# Side-chain swaps in a minibinder against FosB

Target, the metallothiol transferase FosB from Alkalicoccobacillus: MIQGLGHITFSVTNMARSVRFYQAILGASPTVHGEKTAYFEVAGLWIALNLEDGIPRKDIYDSYTHVAFSVRSQDLTRLRLLLESIDADILPGRNRSVEGEGDSIYFRDPDGHLLEFHTGNITQRKEHYKKTNPSLLTNFND

Starting binder, 71 residues: GIEELVEEFLEMAANATDVEALEKLFYSIYDEYFEVVESSDDDDDDDEEFELLIEAAKKARKALDEMLKNQ

Modelled complex:
């Protein structure tokens, strides 16, 4: 049986550049760091960077596939300033009000991987749907 | 305090001579940033300290990018 999320691996083209990026956004130094591999351990997560050059990157940039990091609402302004300080590719038009869906900042890492700082949670989202679109909820077995 | 530390960071960014020095500086600035975040209560009145550290980080990043262009 699955016990939880083991790790997430990002394919990167420049290890030093990506270590700088992830160290800044995660607030932690890597616990494993070599030429082709870096690991970060933060908030119970294992984030891995693997050096891979020569692979196509276009589909990464075109994809909505992403990782969301849970953050507190009170830190969101500070995190936007942090992202600006590292010249992160912050996506416009993805910030939402906290009207039951939480608030988000979407941005890309140096290799186009889509990331998110998100203040909501799944319980909050389901409570929102009970009010606005209950047909989306799968606990309808009665 | 934080103002003196930030002035030291800015001087280091201006005087750095190699990539390794700038990378260490960059990490030191963000280590301080997250320490300030962890020591802050729910009150956001200390945003001036965050803004000072962010300005130092921007300067260190700009210096780092300029040095890497010359490689």
């Amino acid at each position: 049986m699955i016990q939880g999320l083991g790790h997430i691996t990002f394919s990167v083209t420049n290890m030093a550049r990506s270590v700088r990026f992830y160290q800044a956004i995660l607030g932690a130094s890597p616990t494993v760091h070599g030429e082709k591999t870096a690991y970060f351990e933060v908030a119970g997560l294992w984030i891995a960077l693997n050096l891979e050059d020569g692979i196509p990157r276009k589909d990464i940039y075109d994809s909505y596939t992403h990782v969301a990091f849970s953050v507190r609402s009170q830190d969101l302004t500070r995190l936007r300033l942090l992202l600006e300080s590292i010249d992160a590719d912050i996506l416009p038009g993805r910030n939402r009000s906290v009207e039951g869906e939480g608030d988000s900042i979407y941005f890309r890492d140096p290799d186009g991987h889509l990331l998110e700082f998100h203040t909501g949670n799944i319980t909050q989202r389901k409570e929102h749907y009970k009010k606005t679109n209950p047909s989306l909820l799968t606990n309808f077995n009665d | 305090g934080i103002e003196e530390l930030v002035e030291e960071f800015l001087e280091m960014a201006a005087n750095a001579t190699d990539v390794e020095a700038l990378e260490k500086l960059f990490y030191s600035i963000y280590d301080e940033y997250f320490e300030v975040v962890e020591s802050s209560d729910d009150d956001d009145d200390d945003d001036e300290e965050f803004e000072l550290l962010i300005e130092a980080a921007k300067k260190a990043r700009k210096a780092l990018d300029e040095m890497l262009k010359n490689q």

The site was mostly helical, with the target's Arg20, Gln23, Ala24 and loop residue Gly27 in one stretch and its Arg78, Leu81, Leu82, Ser85 and Ile86 in another. The binder faced it with helices 2 and 3 and the loop between them. All structures and outcomes here were computed by a model, and no binding was measured. At each step, a script swapped residues in the incumbent, the best binder so far.

Step 1. Tyr33 to Phe. This helix 2 tyrosine lay against the target's Arg78 and Leu82 and hydrogen-bonded to the Arg78 backbone. Judged against the starting design, the variant's predicted hold was firmer, and it became the incumbent. Phenylalanine kept the packing without the hydrogen bond, so the hydroxyl was apparently dispensable.

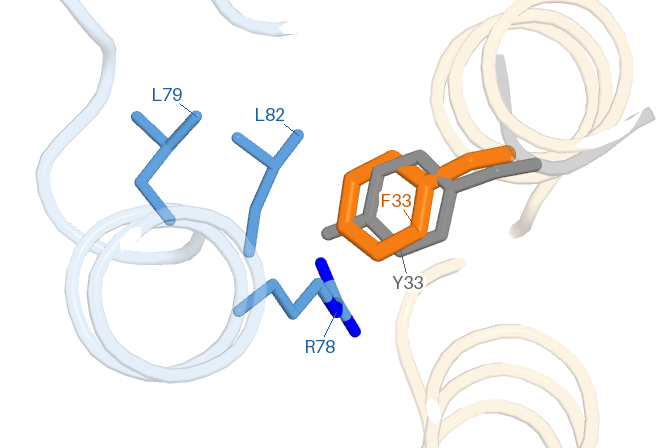
Tyr33 to Phe, with the old side chain gray, the new one orange, and the target's Arg78, Leu79 and Leu82 blue. Here and below, any dashes link polar atoms that lie close in one sampled model; the description keeps to bonds found in a majority of the models.

Step 2. Phe50 to Leu. The ring, on helix 3, rested on the target's Arg78. The model suggested higher affinity, and the swap was kept. Leucine still met Arg78, perhaps fitting its aliphatic stem more comfortably. The binder's Arg61 also moved its hydrogen bond from the backbone of target Ile86 to that of Ser85.

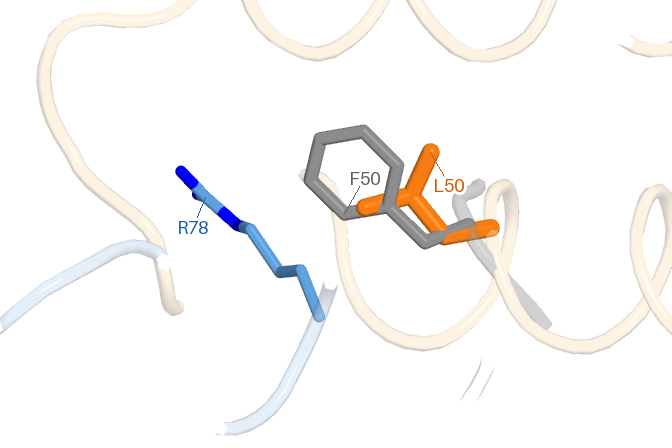
Phe50 to Leu, beside the target's Arg78.

Step 3. Ile54 to Val. This helix 3 residue touched the target's Leu81, Leu82 and Ser85. The model said the swap strengthened the interface, and it was carried forward. Valine gave up Leu82, while the binder's Val37 and Ser40 reached target Arg78 and its Phe33 left it. The smaller side chain may have let the helices settle differently.

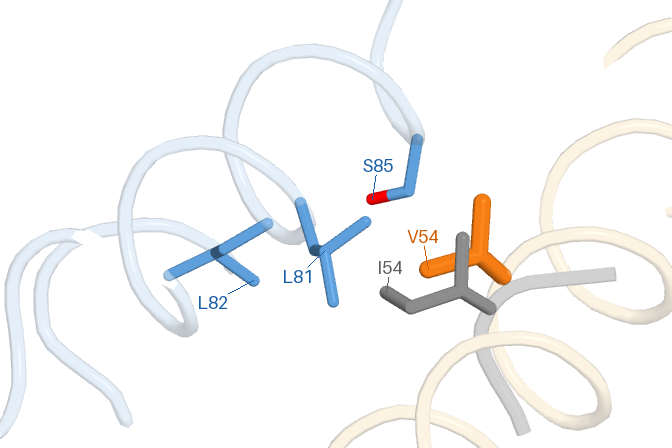
Ile54 to Val, with the target's Leu81, Leu82 and Ser85.

Step 4. Glu48 to Arg. The glutamate, on helix 3, had no lasting contact with the target. The variant performed worse than the incumbent in the prediction and was discarded. Arginine found no partner either, although the binder's contacts around target Arg78 rearranged. Reversing a charge may have weakened the acidic region's attraction to that arginine.

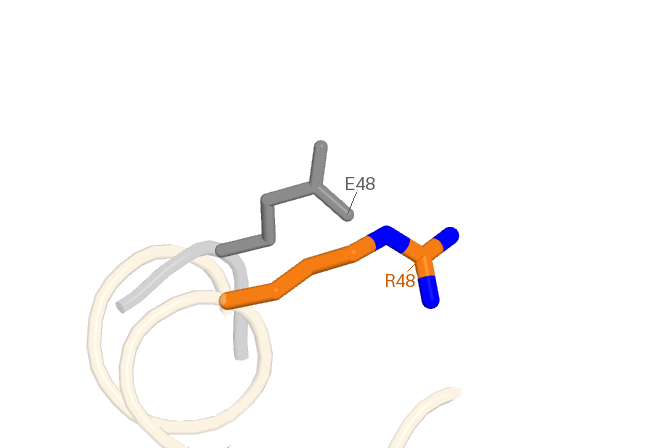
Glu48 to Arg, with no target residue close enough to draw.

Step 5. Tyr30 to Leu. From helix 2, the tyrosine spanned the target's Ala24, Leu82, Ser85 and Ile86 and hydrogen-bonded to Ser85. With leucine, the binder appeared in the model to bind much less tightly, and the swap was rejected. Only the Ala24 contact survived at this position, suggesting that leucine lacked the reach to bridge both target helices.

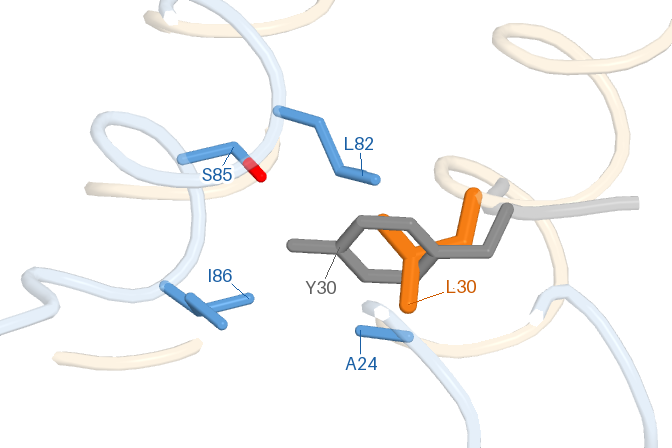
Tyr30 to Leu, with the target's Ala24, Leu82, Ser85 and Ile86.

Step 6. Leu50 to Gln. The leucine introduced on helix 3 leaned on the target's Arg78. Judged against the incumbent, the variant's predicted hold was far looser, so leucine stayed. The model could no longer place the binder reliably. Since glutamine is similar in size but polar, the position probably needed a nonpolar surface.

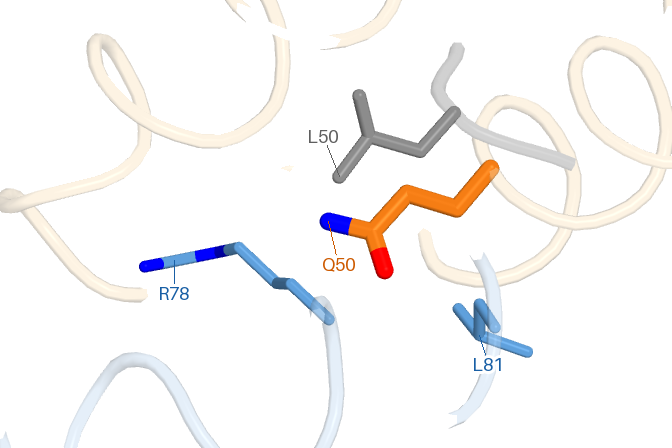
Leu50 to Gln, near the target's Arg78 and Leu81.

Step 7. Phe34 to Glu. This helix 2 ring covered the target's Gly27 and Leu82. The model suggested much lower affinity, and the incumbent stood. No dependable pose emerged, plausibly because a carboxylate is costly to bury against glycine and leucine, neither of which offers a compensating charge.

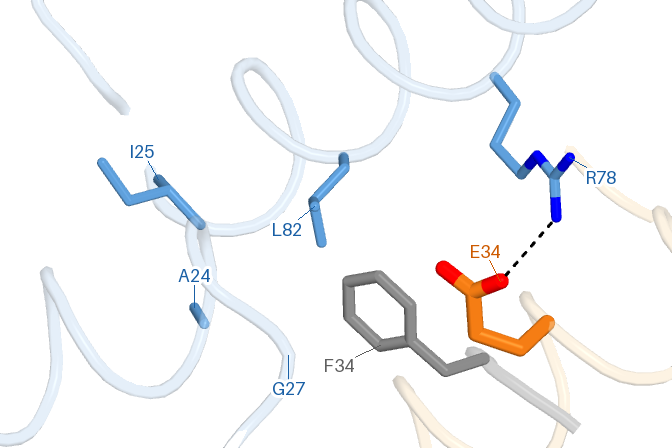
Phe34 to Glu, with the target's Ala24, Ile25, Gly27, Arg78 and Leu82.

Step 8. Tyr30 to Thr and Arg61 to Leu. The tyrosine linked the target's Ala24 with Leu82, Ser85 and Ile86, while the helix 3 arginine lay on Ile86. The model said the pair weakened the interface, and both were dropped. Leu61 still touched Ile86, but Thr30 reached only Ala24. That loss resembled step 5, although the two swaps' effects could not be separated.

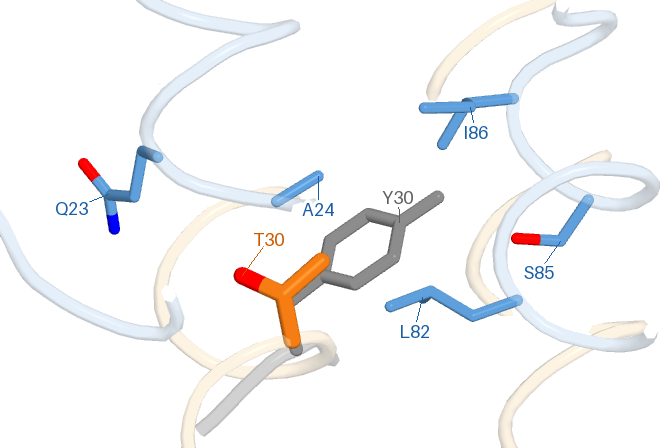
Tyr30 to Thr, with the target's Gln23, Ala24, Leu82, Ser85 and Ile86.

Step 9. Asp42 to Pro and Leu68 to Glu. The loop aspartate only grazed the target's Arg78, and the helix 3 leucine only grazed its Arg20. The variant performed better in the prediction and became the incumbent. Pro42 settled against target Gln74 and Arg78, and Glu68 formed a salt bridge with Arg20. The binder's Asp47 replaced its Asp46 as the salt-bridge partner of Arg78 and also met target Leu81. A stiffer loop, the new charge pair, or both could have been responsible.

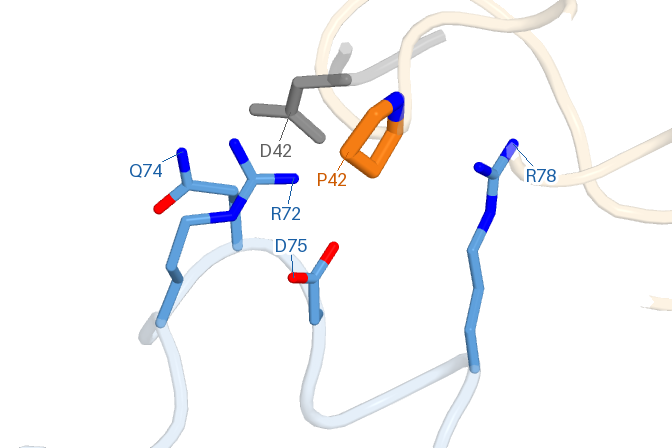
Asp42 to Pro, with the target's Arg72, Gln74, Asp75 and Arg78.

Step 10. Ser40 to Gly. This loop serine hydrogen-bonded to the target's Arg78. With glycine, the binder appeared in the model to bind less tightly, so serine was retained. Glycine made no persistent contact, and the binder's Asp47 let go of target Arg78 and Leu81. Losing the hydrogen bond probably unsettled the loop.

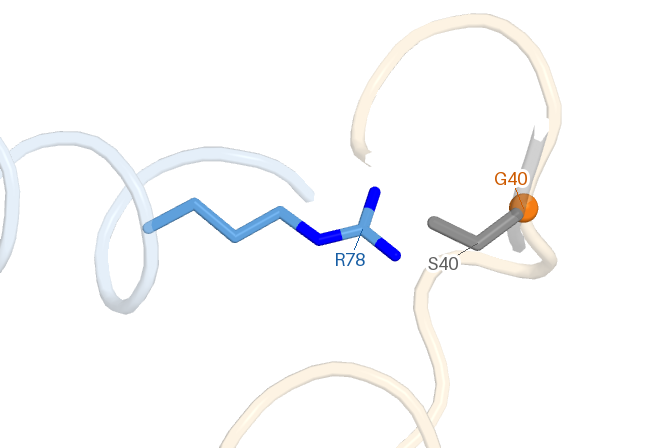
Ser40 to Gly, beside the target's Arg78.

Step 11. Leu64 to Lys. The leucine, on helix 3, lay along the target's Arg20. Judged against the incumbent, the variant's predicted hold was far looser, and it was set aside. The binder's placement became uncertain. Lysine presumably brought like charges together where leucine had supplied neutral packing.

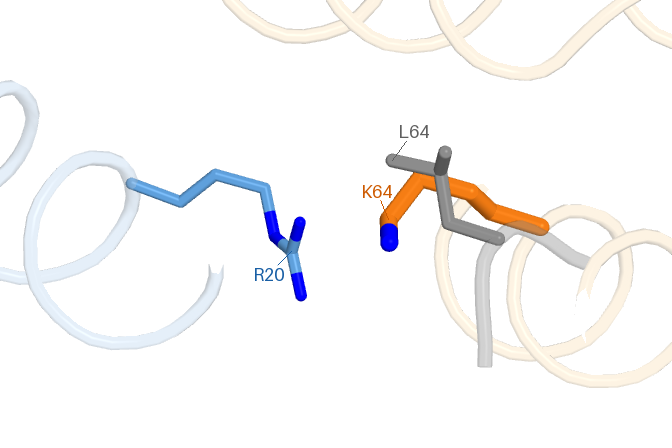
Leu64 to Lys, beside the target's Arg20.

Step 12. Tyr30 to Leu and Val37 to Ala. On helix 2, the tyrosine touched the target's Ala24 and Leu82 and hydrogen-bonded to Ser85, while the valine brushed Arg78. The model suggested much lower affinity, and neither swap was kept. The Ala37 backbone hydrogen-bonded to Arg78, but Leu30 again reached only Ala24. Leu30 alone had been very costly in step 5, so alanine's own effect remained unclear.

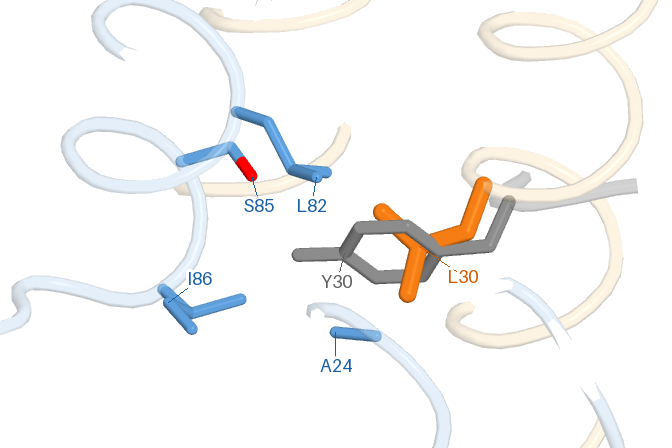
Tyr30 to Leu, with the target's Ala24, Leu82, Ser85 and Ile86.

Step 13. Asp43 to Pro. This loop aspartate made only glancing contact with the target's Gln74. The model said the swap left the interface about as strong, and the incumbent remained. Proline merely skimmed target Arg78, and the binder's Ser40 gained a backbone hydrogen bond to that arginine. Position 43 seemed too peripheral to matter much.

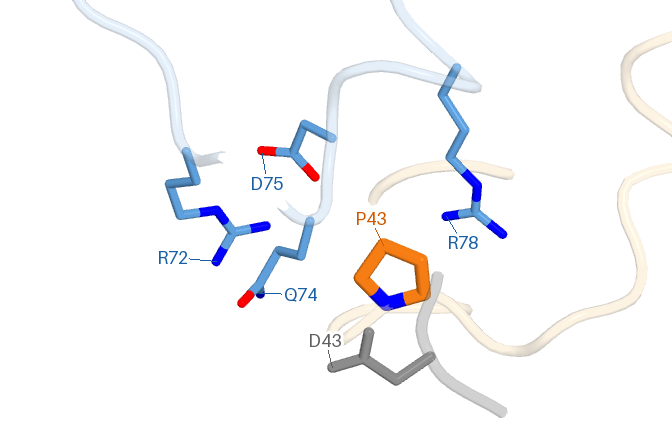
Asp43 to Pro, with the old binder laid onto the new pose near the target's Arg72, Gln74, Asp75 and Arg78.

Step 14. Phe26 to Asp and Val54 to Leu. The helix 2 ring touched the target's Arg20 and Ile86, and the helix 3 valine touched its Leu81 and Ser85. The variant performed on par with the incumbent in the prediction and was not adopted. Asp26 scarcely reached Arg20, Leu54 added Leu82, and the binder's Tyr27 shifted from target Arg20 toward Ala28 and Ser29. Both swaps may have been tolerated, or their effects may have cancelled.

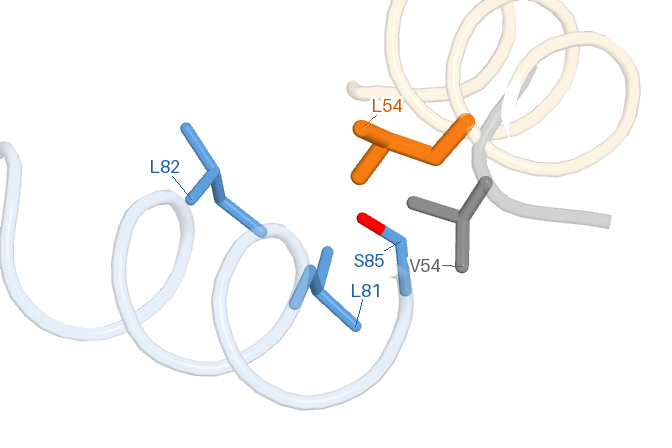
Val54 to Leu, with the target's Leu81, Leu82 and Ser85.

Step 15. Phe34 to Leu and Glu68 to Ile. The helix 2 ring sat on the target's Gly27 and Leu82, and the helix 3 glutamate paired with its Arg20. With both swaps, the binder appeared in the model to bind much less tightly, and they were rejected. No trustworthy pose was found. Losing the flat ring, the salt bridge, or both could have caused this.

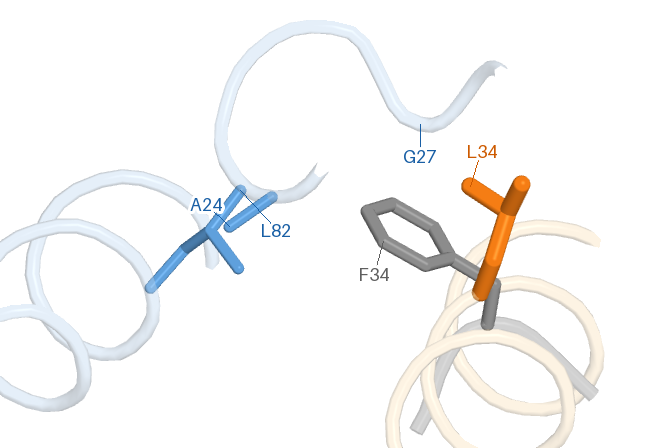
Phe34 to Leu, with the variant laid onto the earlier design's pose near the target's Ala24, Gly27 and Leu82.

Step 16. Asp41 to Pro. This loop aspartate lay at the fringe of the target's Arg78. Judged against the incumbent, the variant's predicted hold was far looser, so aspartate stayed. Proline was equally marginal, but the binder's Ser40 lost its hydrogen bond to Arg78 and its Asp47 left target Leu81. Proline's constrained backbone may have bent the loop out of position.

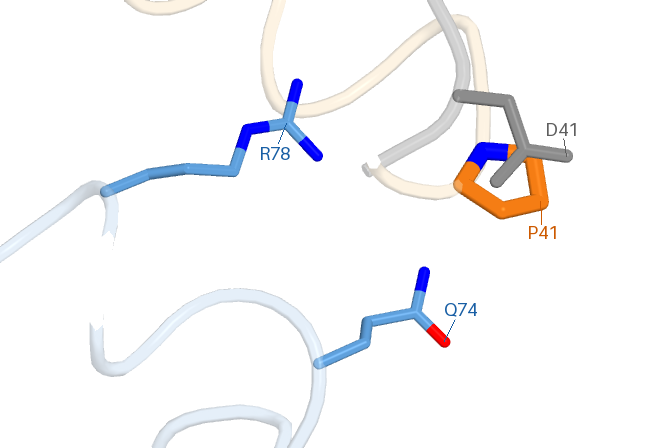
Asp41 to Pro, with the target's Gln74 and Arg78.

Step 17. Val37 to Ile. The valine, on helix 2, lightly touched the target's Arg78. The model suggested much lower affinity, and the swap was discarded. Isoleucine made fuller contact with Arg78, yet the binder's Asp47 and Glu51 both left target Leu81. The added bulk may have pushed that part of the binder away.

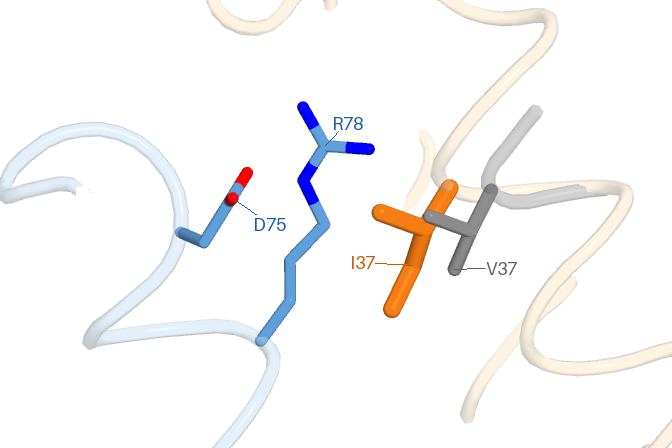
Val37 to Ile, with the target's Asp75 and Arg78.

Step 18. Ser40 to Asp. The loop serine supplied a hydrogen bond to the target's Arg78. The model said the swap greatly weakened the interface, and the incumbent stood. Aspartate formed no salt bridge, and the binder's Pro42 and Asp47 lost their packing on the target. As with glycine, the loop seemed to miss serine's hydrogen bond, and an opposite charge was no substitute.

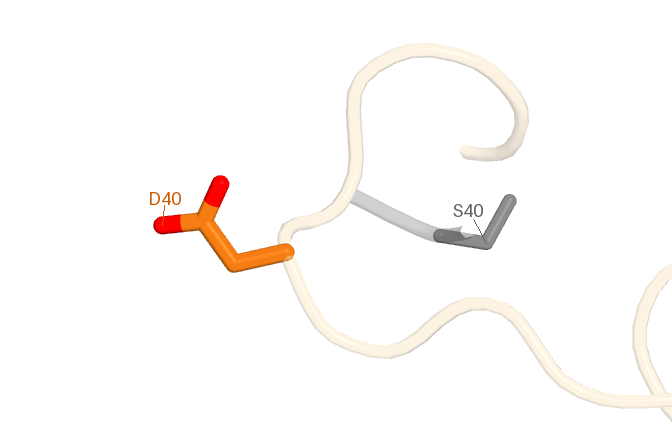
Ser40 to Asp, with the old binder laid onto the new pose and no target residue close enough to draw.

Step 19. Phe26 to Gly. This helix 2 ring lay against the target's Arg20 and Ile86. The variant performed far worse than the incumbent in the prediction and was dropped. Glycine had no stable contact, and the binder's Asp47 and Glu51 slipped off target Leu81. Because the ring had been removed without net loss in step 14, albeit alongside another swap, glycine's tendency to destabilize helices may have contributed.

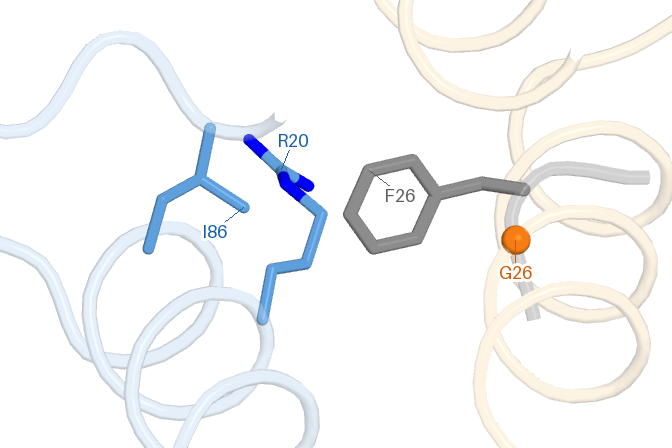
Phe26 to Gly, with the target's Arg20 and Ile86.

The best design overall came from step 9 and carried Phe33, Pro42, Leu50, Val54 and Glu68. Its interface was modelled with confidence, and it was predicted to bind far better than the starting design.

Final binder: GIEELVEEFLEMAANATDVEALEKLFYSIYDEFFEVVESSDPDDDDDEELELLVEAAKKARKALDEMEKNQ

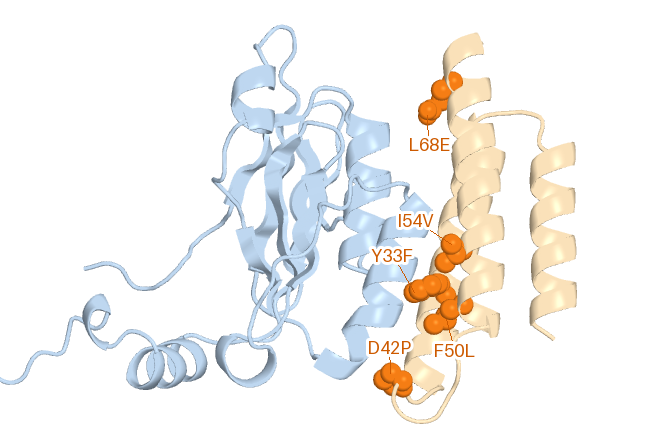
The final complex, with the target pale blue, the binder pale orange, and side chains that differ from the start as orange spheres.

Against this target, the predictions favored a largely nonpolar center on binder helices 2 and 3. Tyr30 bridged the target's Ala24 and Leu82 while hydrogen-bonding to Ser85, and Phe33 and Phe34 covered its Leu82. Modest aliphatic side chains suited the neighboring positions: Leu50 against target Arg78, and Val54 against Leu81 and Ser85.

At the edges, the predictions favored engaging the target's arginines through both packing and polar contacts. Arg78 was met by the binder's Ser40, Pro42 and Asp47, and Arg20 by its Glu23, Phe26, Tyr27, Leu64 and Glu68, although Pro42 and Glu68 were only introduced together. The predictions argued against shortening binder residue 30, placing polar or charged groups at 34 or 50, adding positive charge at 48 or 64, enlarging Val37, replacing Ser40, and using proline at 41 or glycine at 26.